A nanobody against ribosomal protein uL6, followed one substitution at a time

One phenylalanine, set in a β-strand, is the only residue of this target site that all three binding loops of the starting nanobody touch. The target is the large ribosomal subunit protein uL6 from Myxococcia, and the sequence used may be a single domain of it. Every structure and every binding result described here was computed by a model; none was measured in a laboratory.

Target sequence: MSSEGQSEFVVSRVGKAPVALPPKVTVAVAGDVVTVKGPLGTLVRTFKGVTFEQQAGQILVHPVENTRTGKALHGLGRNLLRNMVQGVTAGYKKELDVQGVGFKVEQIGQALKLSVGYSHPVHFVLPKGVECKIDKLTHIELTSTDKELLGQTAATLRSIRSPEPYKGKGIRYSGEKVRQKAGKSGGKGAKKK
Starting nanobody sequence: QVQLQESGGGLVQAGGSLRLSCAASGRTSRNFQMAWFRQTPGKEREFVAAISWIGDSTLYADSVKGRLTISRGNAKNTVSLQMNVLKPDDTAVYYCAAYDIGRKGLSEYWGQGTQVTVSS

Backbone model:
């Protein structure tokens, strides 16, 4: 009768954690579509493999399938909802710095014009939902309600000209430690085989 | 290695329209921004328009705002330039360009160009 797989429901420990709802945040669930509204805006996302139970001041996320895939979707779904709530409440920010003689950044409409050592300036067009402020032609502040979009945008921007190991010229996250060629001990040079 | 192929150029009278297309083959990253440039003999290539890798944001040169529209295909490996109210000053070779932004930095690709000629 219960010869295979009829034991208790396999759930994610992360997925079981309730998602707190601040007073100014509302969540509407219509089928698989979840809309989160807050002071900074509205995010809409289609969820897979989870259901939602709204309680006073919080939401519980439940898995649909009792499988390893269901457990993974459970944890993912809970974290995505939490990120949406935080995004519309406080937002997300990433800061980057452009370093190097002659390197600079300017904002032109929805794009960044980057002078970072290529033969022509690079025009990097920001996606919708990402805002930008430039300070002193070298400091970039990106903001968004969408954590995943912001992270992808910042990572892509850094990849246009990653910091070089000699003088650290390039685009880096603010506060990022960049290895310097002249100051490095031979740790990696000792790798053999 | 990405190859870009433009199409849609030709001869048109002033005030007319053309639609340019560009297809990319061999694309390897999801961070693939596409753009159009143009060049007249004796001048450097001039930026015309660009579109974000998602396809939801655009940038235009001042000289073409309101007349040219860049858009991206459903598969994200094609880009089109709808050119309206063409002027003789728009006569140029139009180049499709792409930035493929990966872990090794930016790789820049160019098509061979397509001629647009606007007669008065």
């Amino acid at each position: 009768m219960s010869s295979e797989g009829q034991s208790e429901f396999v759930v994610s420990r992360v997925g079981k954690a309730p998602v707190a709802l601040p007073p100014k945040v509302t969540v509407a669930v219509a089928g698989d579509v979840v809309t989160v509204k807050g002071p900074l805006g509205t995010l809409v996302r289609t969820f897979k493999g989870v259901t939602f139970e709204q309680q006073a001041g919080q939401i519980l996320v439940h898995p649909v399938e009792n499988t390893r895939t269901g457990k993974a979707l459970h944890g993912l779904g809970r974290n995505l909802l939490r990120n949406m709530v935080q995004g519309v409440t406080a937002g997300y920010k990433k800061e980057l710095d452009v370093q190097g003689v002659g390197f600079k950044v300017e904002q032109i409409g929805q794009a960044l014009k980057l002078s970072v050592g290529y033969s022509h300036p690079v025009h990097f067009v920001l996606p919708k939902g990402v805002e930008c402020k430039i300070d002193k032609l070298t400091h970039i502040e990106l903001t968004s309600t969408d954590k995943e979009l912001l992270g992808q945008t910042a990572a892509t921007l850094r990849s246009i000209r990653s910091p070089e190991p000699y003088k650290g010229k390039g685009i880096r996250y603010s506060g990022e430690k960049v290895r310097q060629k002249a100051g490095k001990s031979g740790g990696k040079g000792a790798k053999k085989k | 290695q990405v190859q870009l192929q433009e199409s849609g150029g030709g001869l048109v009278q002033a005030g007319g329209s053309l639609r340019l297309s560009c297809a990319a083959s061999g694309r390897t990253s999801r961070n693939f921004q596409m753009a159009w440039f143009r060049q007249t003999p004796g001048k450097e290539r001039e930026f015309v328009a660009a579109i974000s890798w998602i396809g939801d944001s655009t940038l235009y040169a001042d000289s073409v705002k309101g007349r040219l529209t860049i858009s991206r295909g459903n598969a994200k490996n094609t880009v089109s330039l709808q050119m309206n109210v063409l002027k003789p000053d728009d006569t140029a070779v139009y180049y499709c360009a792409a930035y493929d932004i990966g872990r090794k930095g930016l790789s820049e690709y160019w098509g061979q160009g397509t001629q647009v000629t606007v007669s008065s």

That phenylalanine is Phe124. Its strand, Val122 to Val125, runs into a loop of Leu126, Pro127 and Lys128. Beside it lie a helix carrying Thr156, Ser159 and Ile160, a second loop with Tyr118 and His120, and a patch around Ile108, Gln110 and Ala111. Binder residues are numbered sequentially along the chain.

In the starting model, the binder's Gln33 (CDR1) packed on Phe124 and Val125 and hydrogen-bonded to the backbone of His123 and Val125. From CDR2, Trp53 covered Phe124 and Pro127, Ile54 met Pro127, and Leu59 sat on Ile108, Ala111 and His123. From CDR3, Ile101 reached Phe124 and the helix. This design was the first baseline; a variant replaced it only by scoring above it.

The first variant paired p.Ser52Asp with p.Asp56Glu, both in CDR2. Ser52 packed on the target's Val125; Asp56 packed on Pro127 and Lys128 and hydrogen-bonded to the backbone of Lys128. The pair scored below the baseline, which was kept. Asp52 still packed on Val125, but Glu56 only grazed Lys128. The binder's Glu108 gained a hydrogen bond to His120, while Leu106 lost its backbone hydrogen bond to Tyr118. The weakened hold on the Pro127–Lys128 loop may explain the drop, though the two substitutions cannot be separated.

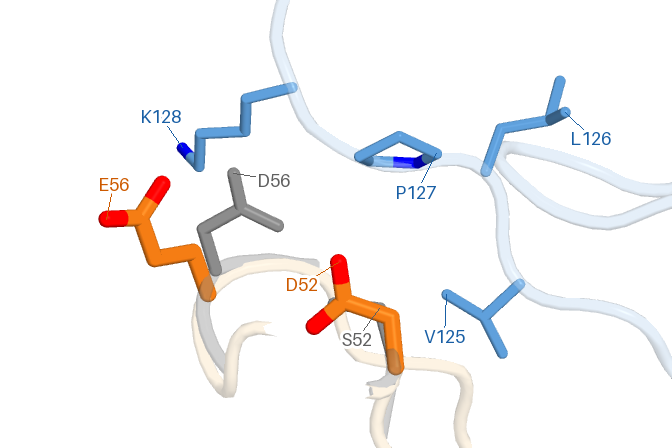
The substitutions p.Ser52Asp and p.Asp56Glu near target residues Val125, Leu126, Pro127 and Lys128, with old side chains gray, new ones orange and the target blue. In every panel, a dashed line is a polar contact in that particular model; the discussion ignores those that don't recur across predictions.

The next variant made a single change, p.Ser52Asn, at the CDR2 position where serine packed on the target's Val125. It scored above the baseline and replaced it. Asn52 kept Val125 and added a hydrogen bond to the backbone of Leu126. Glu108 again bonded to His120, but it had done so in the lower-scoring first variant too. The likelier source of the predicted gain is therefore asparagine's uncharged, polar side chain, long enough to reach the loop's backbone.

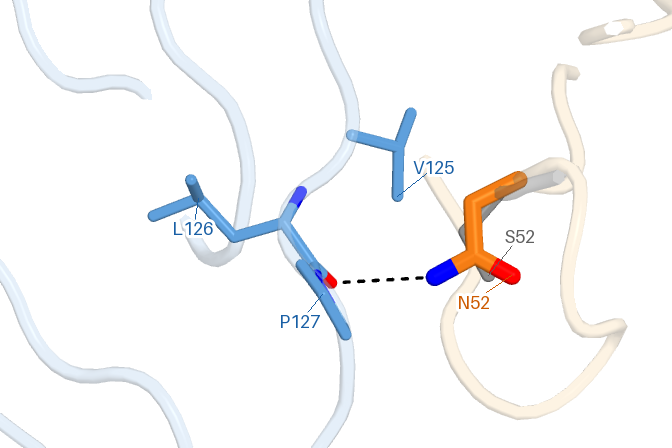
The substitution p.Ser52Asn beside target residues Val125, Leu126 and Pro127.

Two CDR3 positions then changed together, p.Tyr99Met and p.Glu108Tyr. In the new baseline, Tyr99 packed on the target's Val122 and Glu108 hydrogen-bonded to His120. This variant, too, scored above the baseline and was carried forward. Met99 covered both Val122 and Phe124, and Tyr108 packed on His120 in place of the hydrogen bond. These gains came despite losses elsewhere: Asn31 no longer bonded to Thr156, nor did Leu106 pack on Val122. Methionine's greasy side chain suits a hydrophobic strand, and tyrosine offers histidine an aromatic partner, but the share owed to each is unknown.

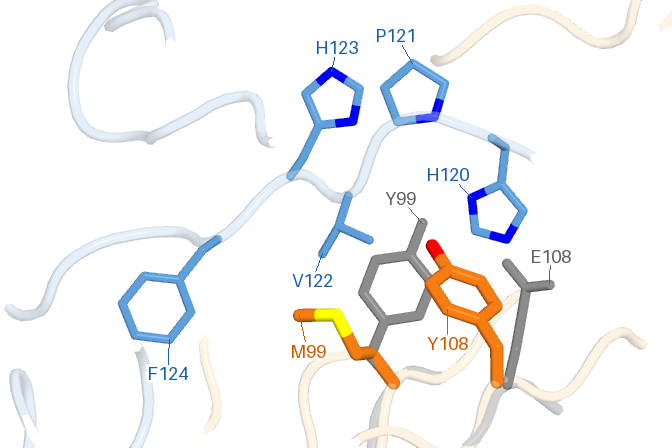
The substitutions p.Tyr99Met and p.Glu108Tyr near target residues His120, Pro121, Val122, His123 and Phe124.

Position 52 was revisited with p.Asn52Met. The asparagine packed on the target's Val125 and hydrogen-bonded to the backbone of Leu126. The variant scored far below the baseline, which stayed in place. Met52 packed on Val125 and Pro127, but its side chain cannot replace the hydrogen bond. Asp56 also lost all its contacts with Pro127 and Lys128. Added hydrophobic contact apparently did not repay the lost polar ones.

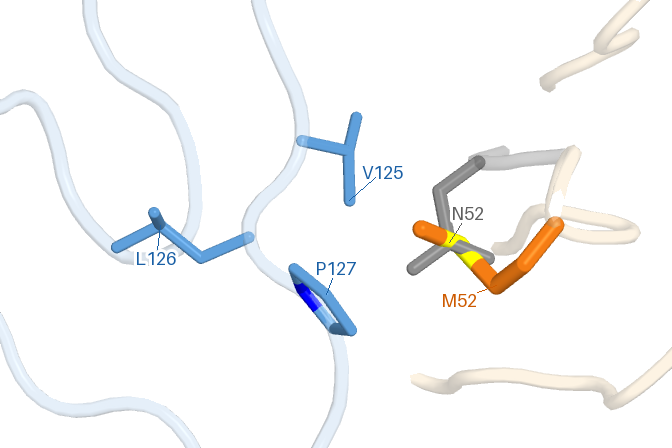
The substitution p.Asn52Met beside target residues Val125, Leu126 and Pro127.

The same p.Asn52Met was next combined with p.Gly102Ser in CDR3. Asn52 had the contacts just described, and Gly102 lay at the margin, scarcely meeting the target's Ser159. Again the score fell far below the baseline, which was retained. Met52 now spread over Phe124, Val125, Leu126 and Pro127, yet Trp53, Ile54 and Asp56 all lost their packing on Pro127. Ser102 touched Ser159 as lightly as glycine had. Since p.Asn52Met alone had already fared as badly, it probably accounts for much of the loss.

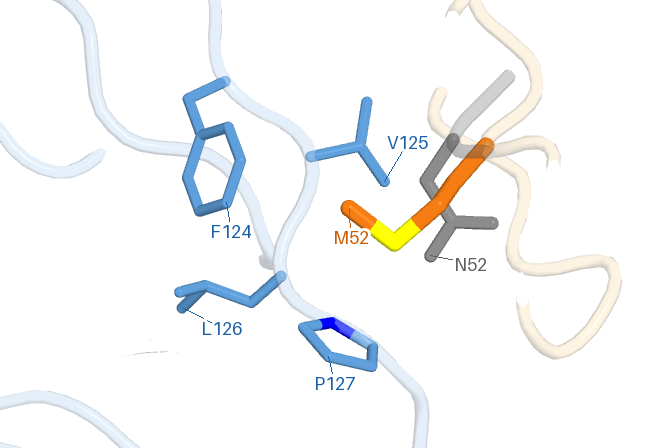
The substitution p.Asn52Met, from the variant also carrying p.Gly102Ser, near target residues Phe124, Val125, Leu126 and Pro127.

The following variant joined p.Leu59Trp in CDR2 to p.Tyr108Glu in CDR3, the latter restoring an earlier residue. Leu59 packed on the target's Ile108, Ala111 and His123, and Tyr108 on His120. The result was far below the baseline, which did not change. Trp59 kept Ile108 and Ala111 but lost His123, while Glu108 recovered its hydrogen bond to His120. Asn31 and Leu106 even gained contacts, so the contact list does not account for so large a fall. Tryptophan's bulk may be poorly accommodated, but the pairing leaves that open.

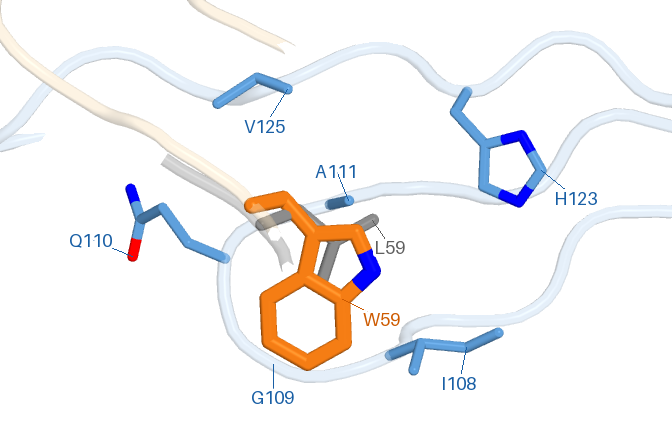
The substitution p.Leu59Trp near target residues Ile108, Gly109, Gln110, Ala111, His123 and Val125.

Another pair set p.Asn52Leu alongside p.Tyr108Glu. Asn52 packed on the target's Val125 and bonded to the backbone of Leu126; Tyr108 packed on His120. This variant finished far below the baseline, which carried on unaltered. The whole binder shifted on the target. Leu52 packed on Val125 and Pro127 without the hydrogen bond, and Glu108 bonded to His120. Trp53 lost both Phe124 and Pro127, and Gln33 lost its packing on Val125. As with methionine, a nonpolar side chain at 52 cannot make asparagine's hydrogen bond, though the change at 108 may also have contributed.

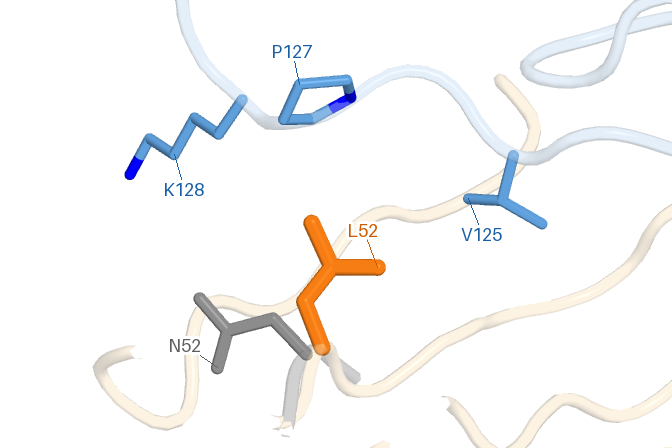
The substitution p.Asn52Leu near target residues Val125, Pro127 and Lys128, with the old binder laid onto the new pose.

A single CDR2 change, p.Thr58Val, came next. Thr58 made only slight contact with the target's Gln110 and Val125. The score was level with the baseline, so nothing was carried forward. Val58 kept a faint touch on Val125, and Asn31 gained a hydrogen bond to Thr156. Valine is close to threonine in size, and the position contributes little contact, which probably explains the indifference.

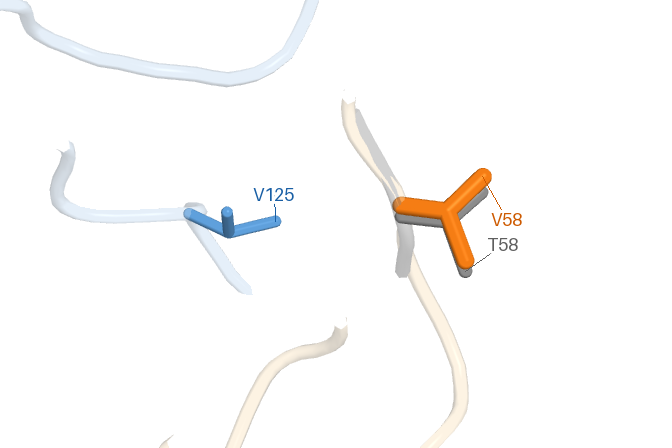
The substitution p.Thr58Val beside target residue Val125.

CDR1 and CDR2 changed together in p.Asn31Ile with p.Asp56Gly. Asn31 packed on the target's Thr156; Asp56 packed on Pro127 and Lys128 and bonded to the backbone of Lys128. The pair scored below the baseline, which was kept. Neither new residue held a lasting contact. The binder's Phe32 moved onto Phe124, Thr156 and Ile160, but Trp53 lost Phe124 and Pro127, and Asn52 lost its hydrogen bond to Leu126. Glycine has no side chain with which to hold the loop, a plausible part of the cause, although the effect of isoleucine was not isolated.

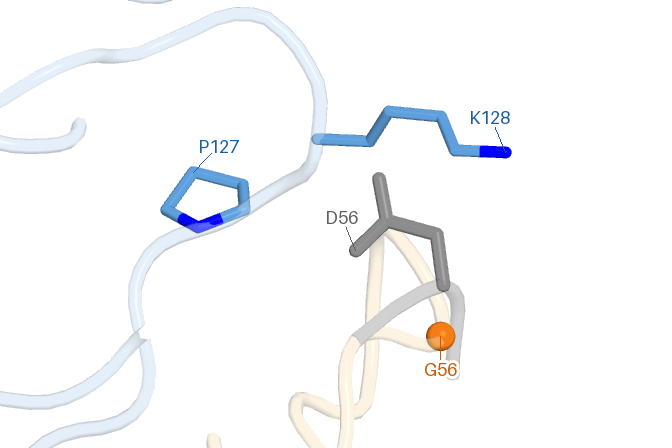
The substitution p.Asp56Gly, from the variant also carrying p.Asn31Ile, near target residues Pro127 and Lys128.

The CDR3 change p.Gly102Ser was then tried alone, where glycine lightly brushed the target's Ser159. Its score matched the baseline's, and the baseline stood. Serine made the same marginal contact. A small residue replaced another small one at the interface's edge, so little change would be expected.

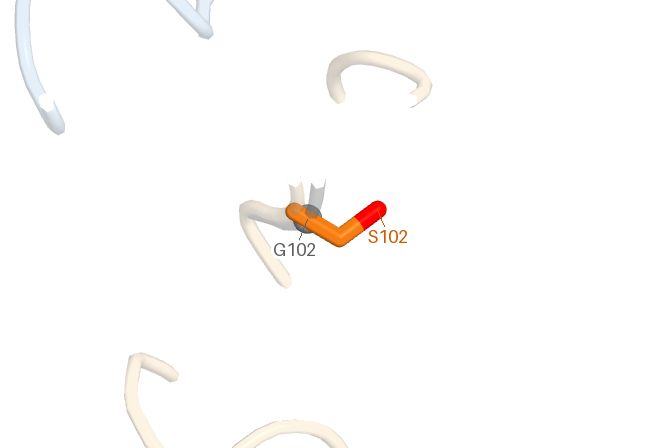
The substitution p.Gly102Ser, with no target residue close enough to be drawn.

The next variant carried p.Asn31Tyr in CDR1 and p.Ile54Val in CDR2. Asn31 packed on the target's Thr156 and Ile54 on Pro127. Together they scored about the same as the baseline, which remained. Tyr31 still packed on Thr156, Val54 only skimmed Pro127, and Leu106 gained contact with Ile160. Valine is slightly smaller than isoleucine, which may account for its weaker contact; the pair as a whole was tolerated.

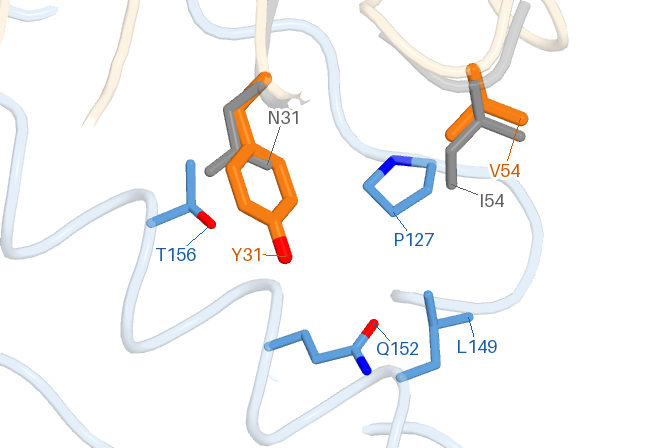
The substitutions p.Asn31Tyr and p.Ile54Val near target residues Pro127, Leu149, Gln152 and Thr156.

In p.Asn31Gln with p.Leu59Val, position 31 changed again, this time with the CDR2 residue facing the target's Ile108, Ala111 and His123. Asn31 packed on Thr156. No real difference from the baseline emerged, and it was not replaced. Gln31 kept Thr156; Val59 kept Ile108 and Ala111 but gave up His123. Valine is smaller than leucine but still hydrophobic, which may be enough here. Because tryptophan at 59 had lost the same histidine contact, that loss alone probably does not explain the earlier fall.

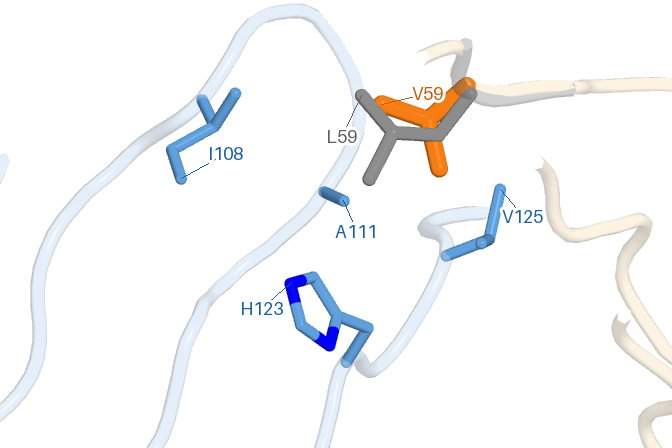
The substitution p.Leu59Val, from the variant also carrying p.Asn31Gln, near target residues Ile108, Ala111, His123 and Val125.

Then came p.Asp56Asn with p.Tyr108Pro. Asp56 packed on the target's Pro127 and Lys128 and bonded to the backbone of Lys128, while Tyr108 packed on His120. The variant scored far below the baseline, which stayed. The model could not place this binder reliably, so no new contacts can be read. Asparagine lacks aspartate's charge and proline lacks tyrosine's aromatic ring, but nothing shows which change mattered more.

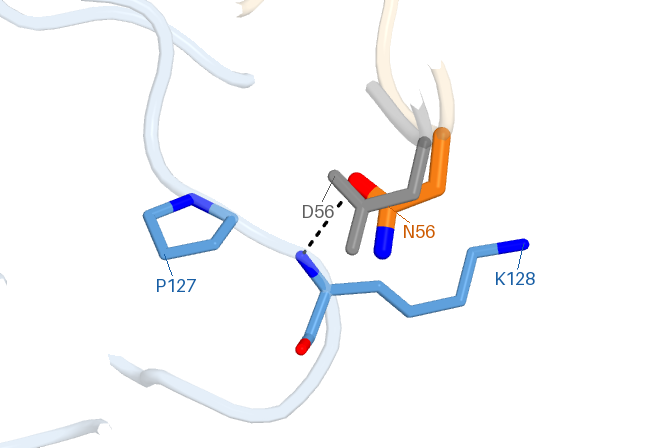
The substitution p.Asp56Asn, from the variant also carrying p.Tyr108Pro, near target residues Pro127 and Lys128.

A lone CDR2 change, p.Ser57Glu, followed. Ser57 hydrogen-bonded to the backbone of the target's Leu126 and Lys128. The variant scored on a par with the baseline, which was left unchanged. Glu57 lost both hydrogen bonds but packed on Gln110 and Lys128. Attraction between the negative glutamate and the positive lysine may have offset the loss.

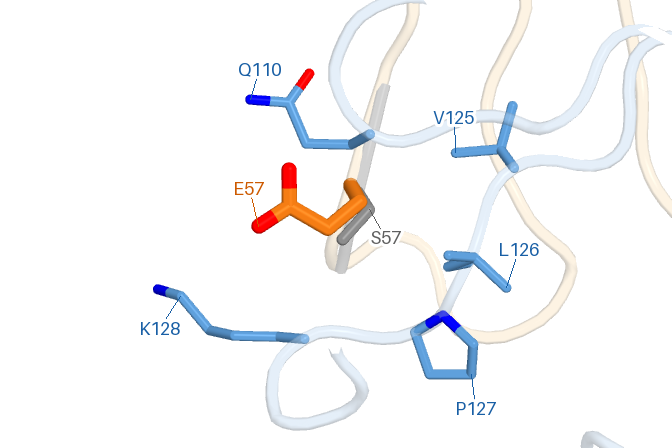
The substitution p.Ser57Glu near target residues Gln110, Val125, Leu126, Pro127 and Lys128.

Next, p.Asp56Ala was paired with p.Ile101His. Asp56 held the target's Pro127 and Lys128, as before; Ile101 packed on Phe124, Thr156, Ser159 and Ile160. The score dropped far below the baseline, which was retained. Ala56 made no stable contact, and His101 kept only Thr156. Leu106 gained Ile160, but Leu59 lost Ile108. Histidine is more polar than isoleucine and probably suits this hydrophobic contact less well, though the loss at 56 came with it.

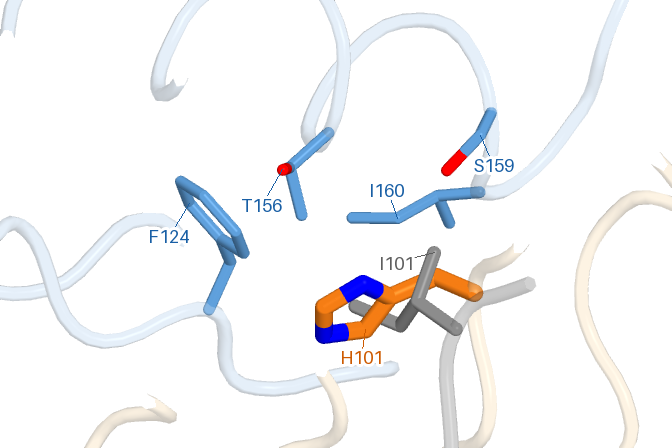
The substitution p.Ile101His, from the variant also carrying p.Asp56Ala, near target residues Phe124, Thr156, Ser159 and Ile160.

Two CDR2 residues changed in p.Trp53Thr with p.Asp56Tyr. Trp53 packed on the target's Phe124 and Pro127, and Asp56 on Pro127 and Lys128, with a hydrogen bond to the latter's backbone. The pair landed far below the baseline, which persisted. Thr53 found no lasting contact and Tyr56 scarcely met Lys128. Asn52 switched its hydrogen bond from the backbone of Leu126 to that of Val125; Phe47 lost His123 and Leu59 lost Ile108. New contacts from Asn31 to Thr156 and Gln33 to Phe124 did not compensate. Threonine's small side chain offers far less surface than tryptophan's, a likely but unisolated cause.

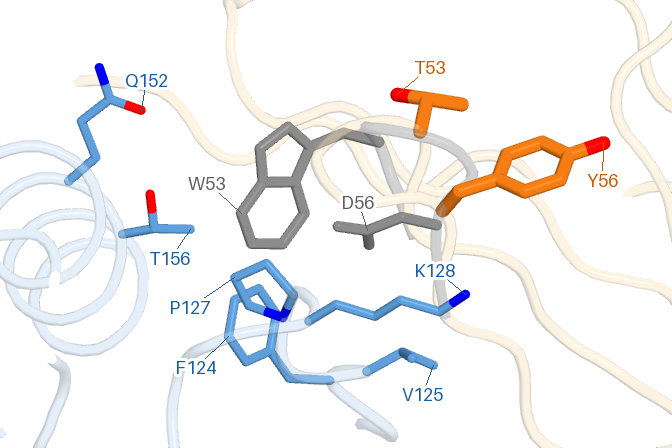
The substitutions p.Trp53Thr and p.Asp56Tyr near target residues Phe124, Val125, Pro127, Lys128, Gln152 and Thr156.

The CDR3 change p.Ile101Val was tested by itself. Ile101 packed on the target's Phe124, Thr156, Ser159 and Ile160. The outcome was practically equal to the baseline, which therefore stood. Val101 lost Phe124 but kept the three helix residues, while Asn31 bonded to Thr156 and Leu106 packed on Val122. Valine remains hydrophobic, which probably preserved most of what this position offers.

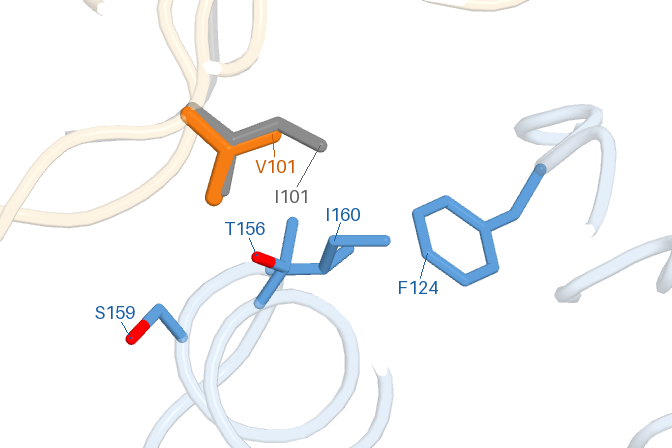
The substitution p.Ile101Val near target residues Phe124, Thr156, Ser159 and Ile160.

Another variant combined p.Asp56Glu with p.Ser57Lys. Asp56 packed on the target's Pro127 and Lys128 and bonded to the backbone of Lys128; Ser57 bonded to the backbone of Leu126 and Lys128. It scored far below the baseline, which was not replaced. Glu56 kept the hydrogen bond and its packing on Lys128 but lost Pro127. Lys57 bonded to Gln110 and packed on Gln110, Pro127 and Lys128. Ile54 lost Pro127, while Leu106 gained Ile160 and Trp110 gained His120. With so many contacts present, their number does not explain the fall; repulsion between Lys57 and Lys128 is one possibility.

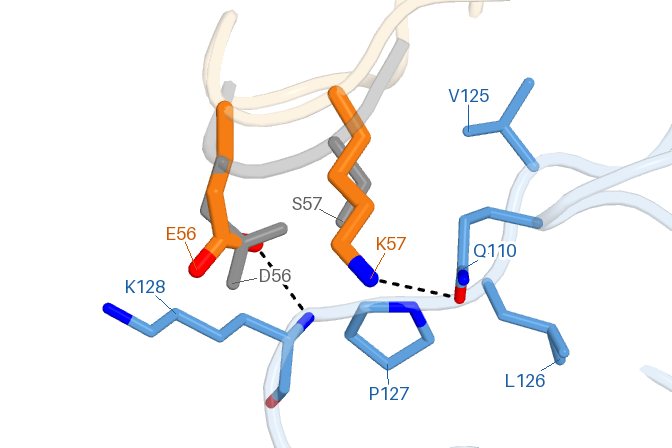
The substitutions p.Ser57Lys and p.Asp56Glu near target residues Gln110, Val125, Leu126, Pro127 and Lys128.

The best design overall was thus the baseline set by the third variant: the starting nanobody with p.Ser52Asn, p.Tyr99Met and p.Glu108Tyr. It scored above the start, with moderate model confidence in its interface.

Final nanobody sequence: QVQLQESGGGLVQAGGSLRLSCAASGRTSRNFQMAWFRQTPGKEREFVAAINWIGDSTLYADSVKGRLTISRGNAKNTVSLQMNVLKPDDTAVYYCAAMDIGRKGLSYYWGQGTQVTVSS

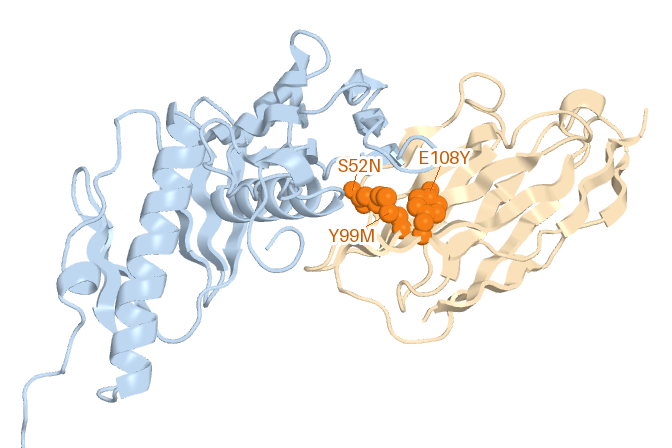
The whole final complex, with the target pale blue, the binder pale orange and the side chains that differ from the start shown as orange spheres.

For this target, the predictions favor a binder that joins hydrophobic cover over the strand and helix to polar contacts with the loop from Leu126 to Lys128. The clearest lesson is at position 52. Asparagine, which packs on Val125 and bonds to the backbone of Leu126, was favored over serine, while methionine alone was strongly disfavored. Leucine and aspartate also did poorly, but only in company with other changes.

Aspartate at 56 is worth keeping: every variant that replaced it scored lower, whether with glutamate, glycine, asparagine, alanine or tyrosine. Each had a second substitution, so the size of its own contribution remains uncertain. The same caution applies to Trp53, whose broad aromatic surface covers Phe124 and Pro127 and whose only replacement, threonine, came with a change at 56.

Position 101 calls for a hydrophobic side chain facing the helix. Valine served as well as isoleucine, while histidine fared badly in a pair. Position 59 accepted leucine or, in a pair, valine; tryptophan is a risk. Methionine at 99 and tyrosine at 108 were favored together, against Val122, Phe124 and His120, without showing which mattered more.

Other positions look more forgiving. Position 31 accepted tyrosine and glutamine in pairs, 54 accepted valine in a pair, and 58 and 102 tolerated their single changes. At 57, serine and glutamate were equivalent, but lysine, tested beside a change at 56, is best avoided near Lys128. Above all, the predictions advise against trading the polar contacts at 52 for more hydrophobic surface, and against counting contacts as though all were worth the same.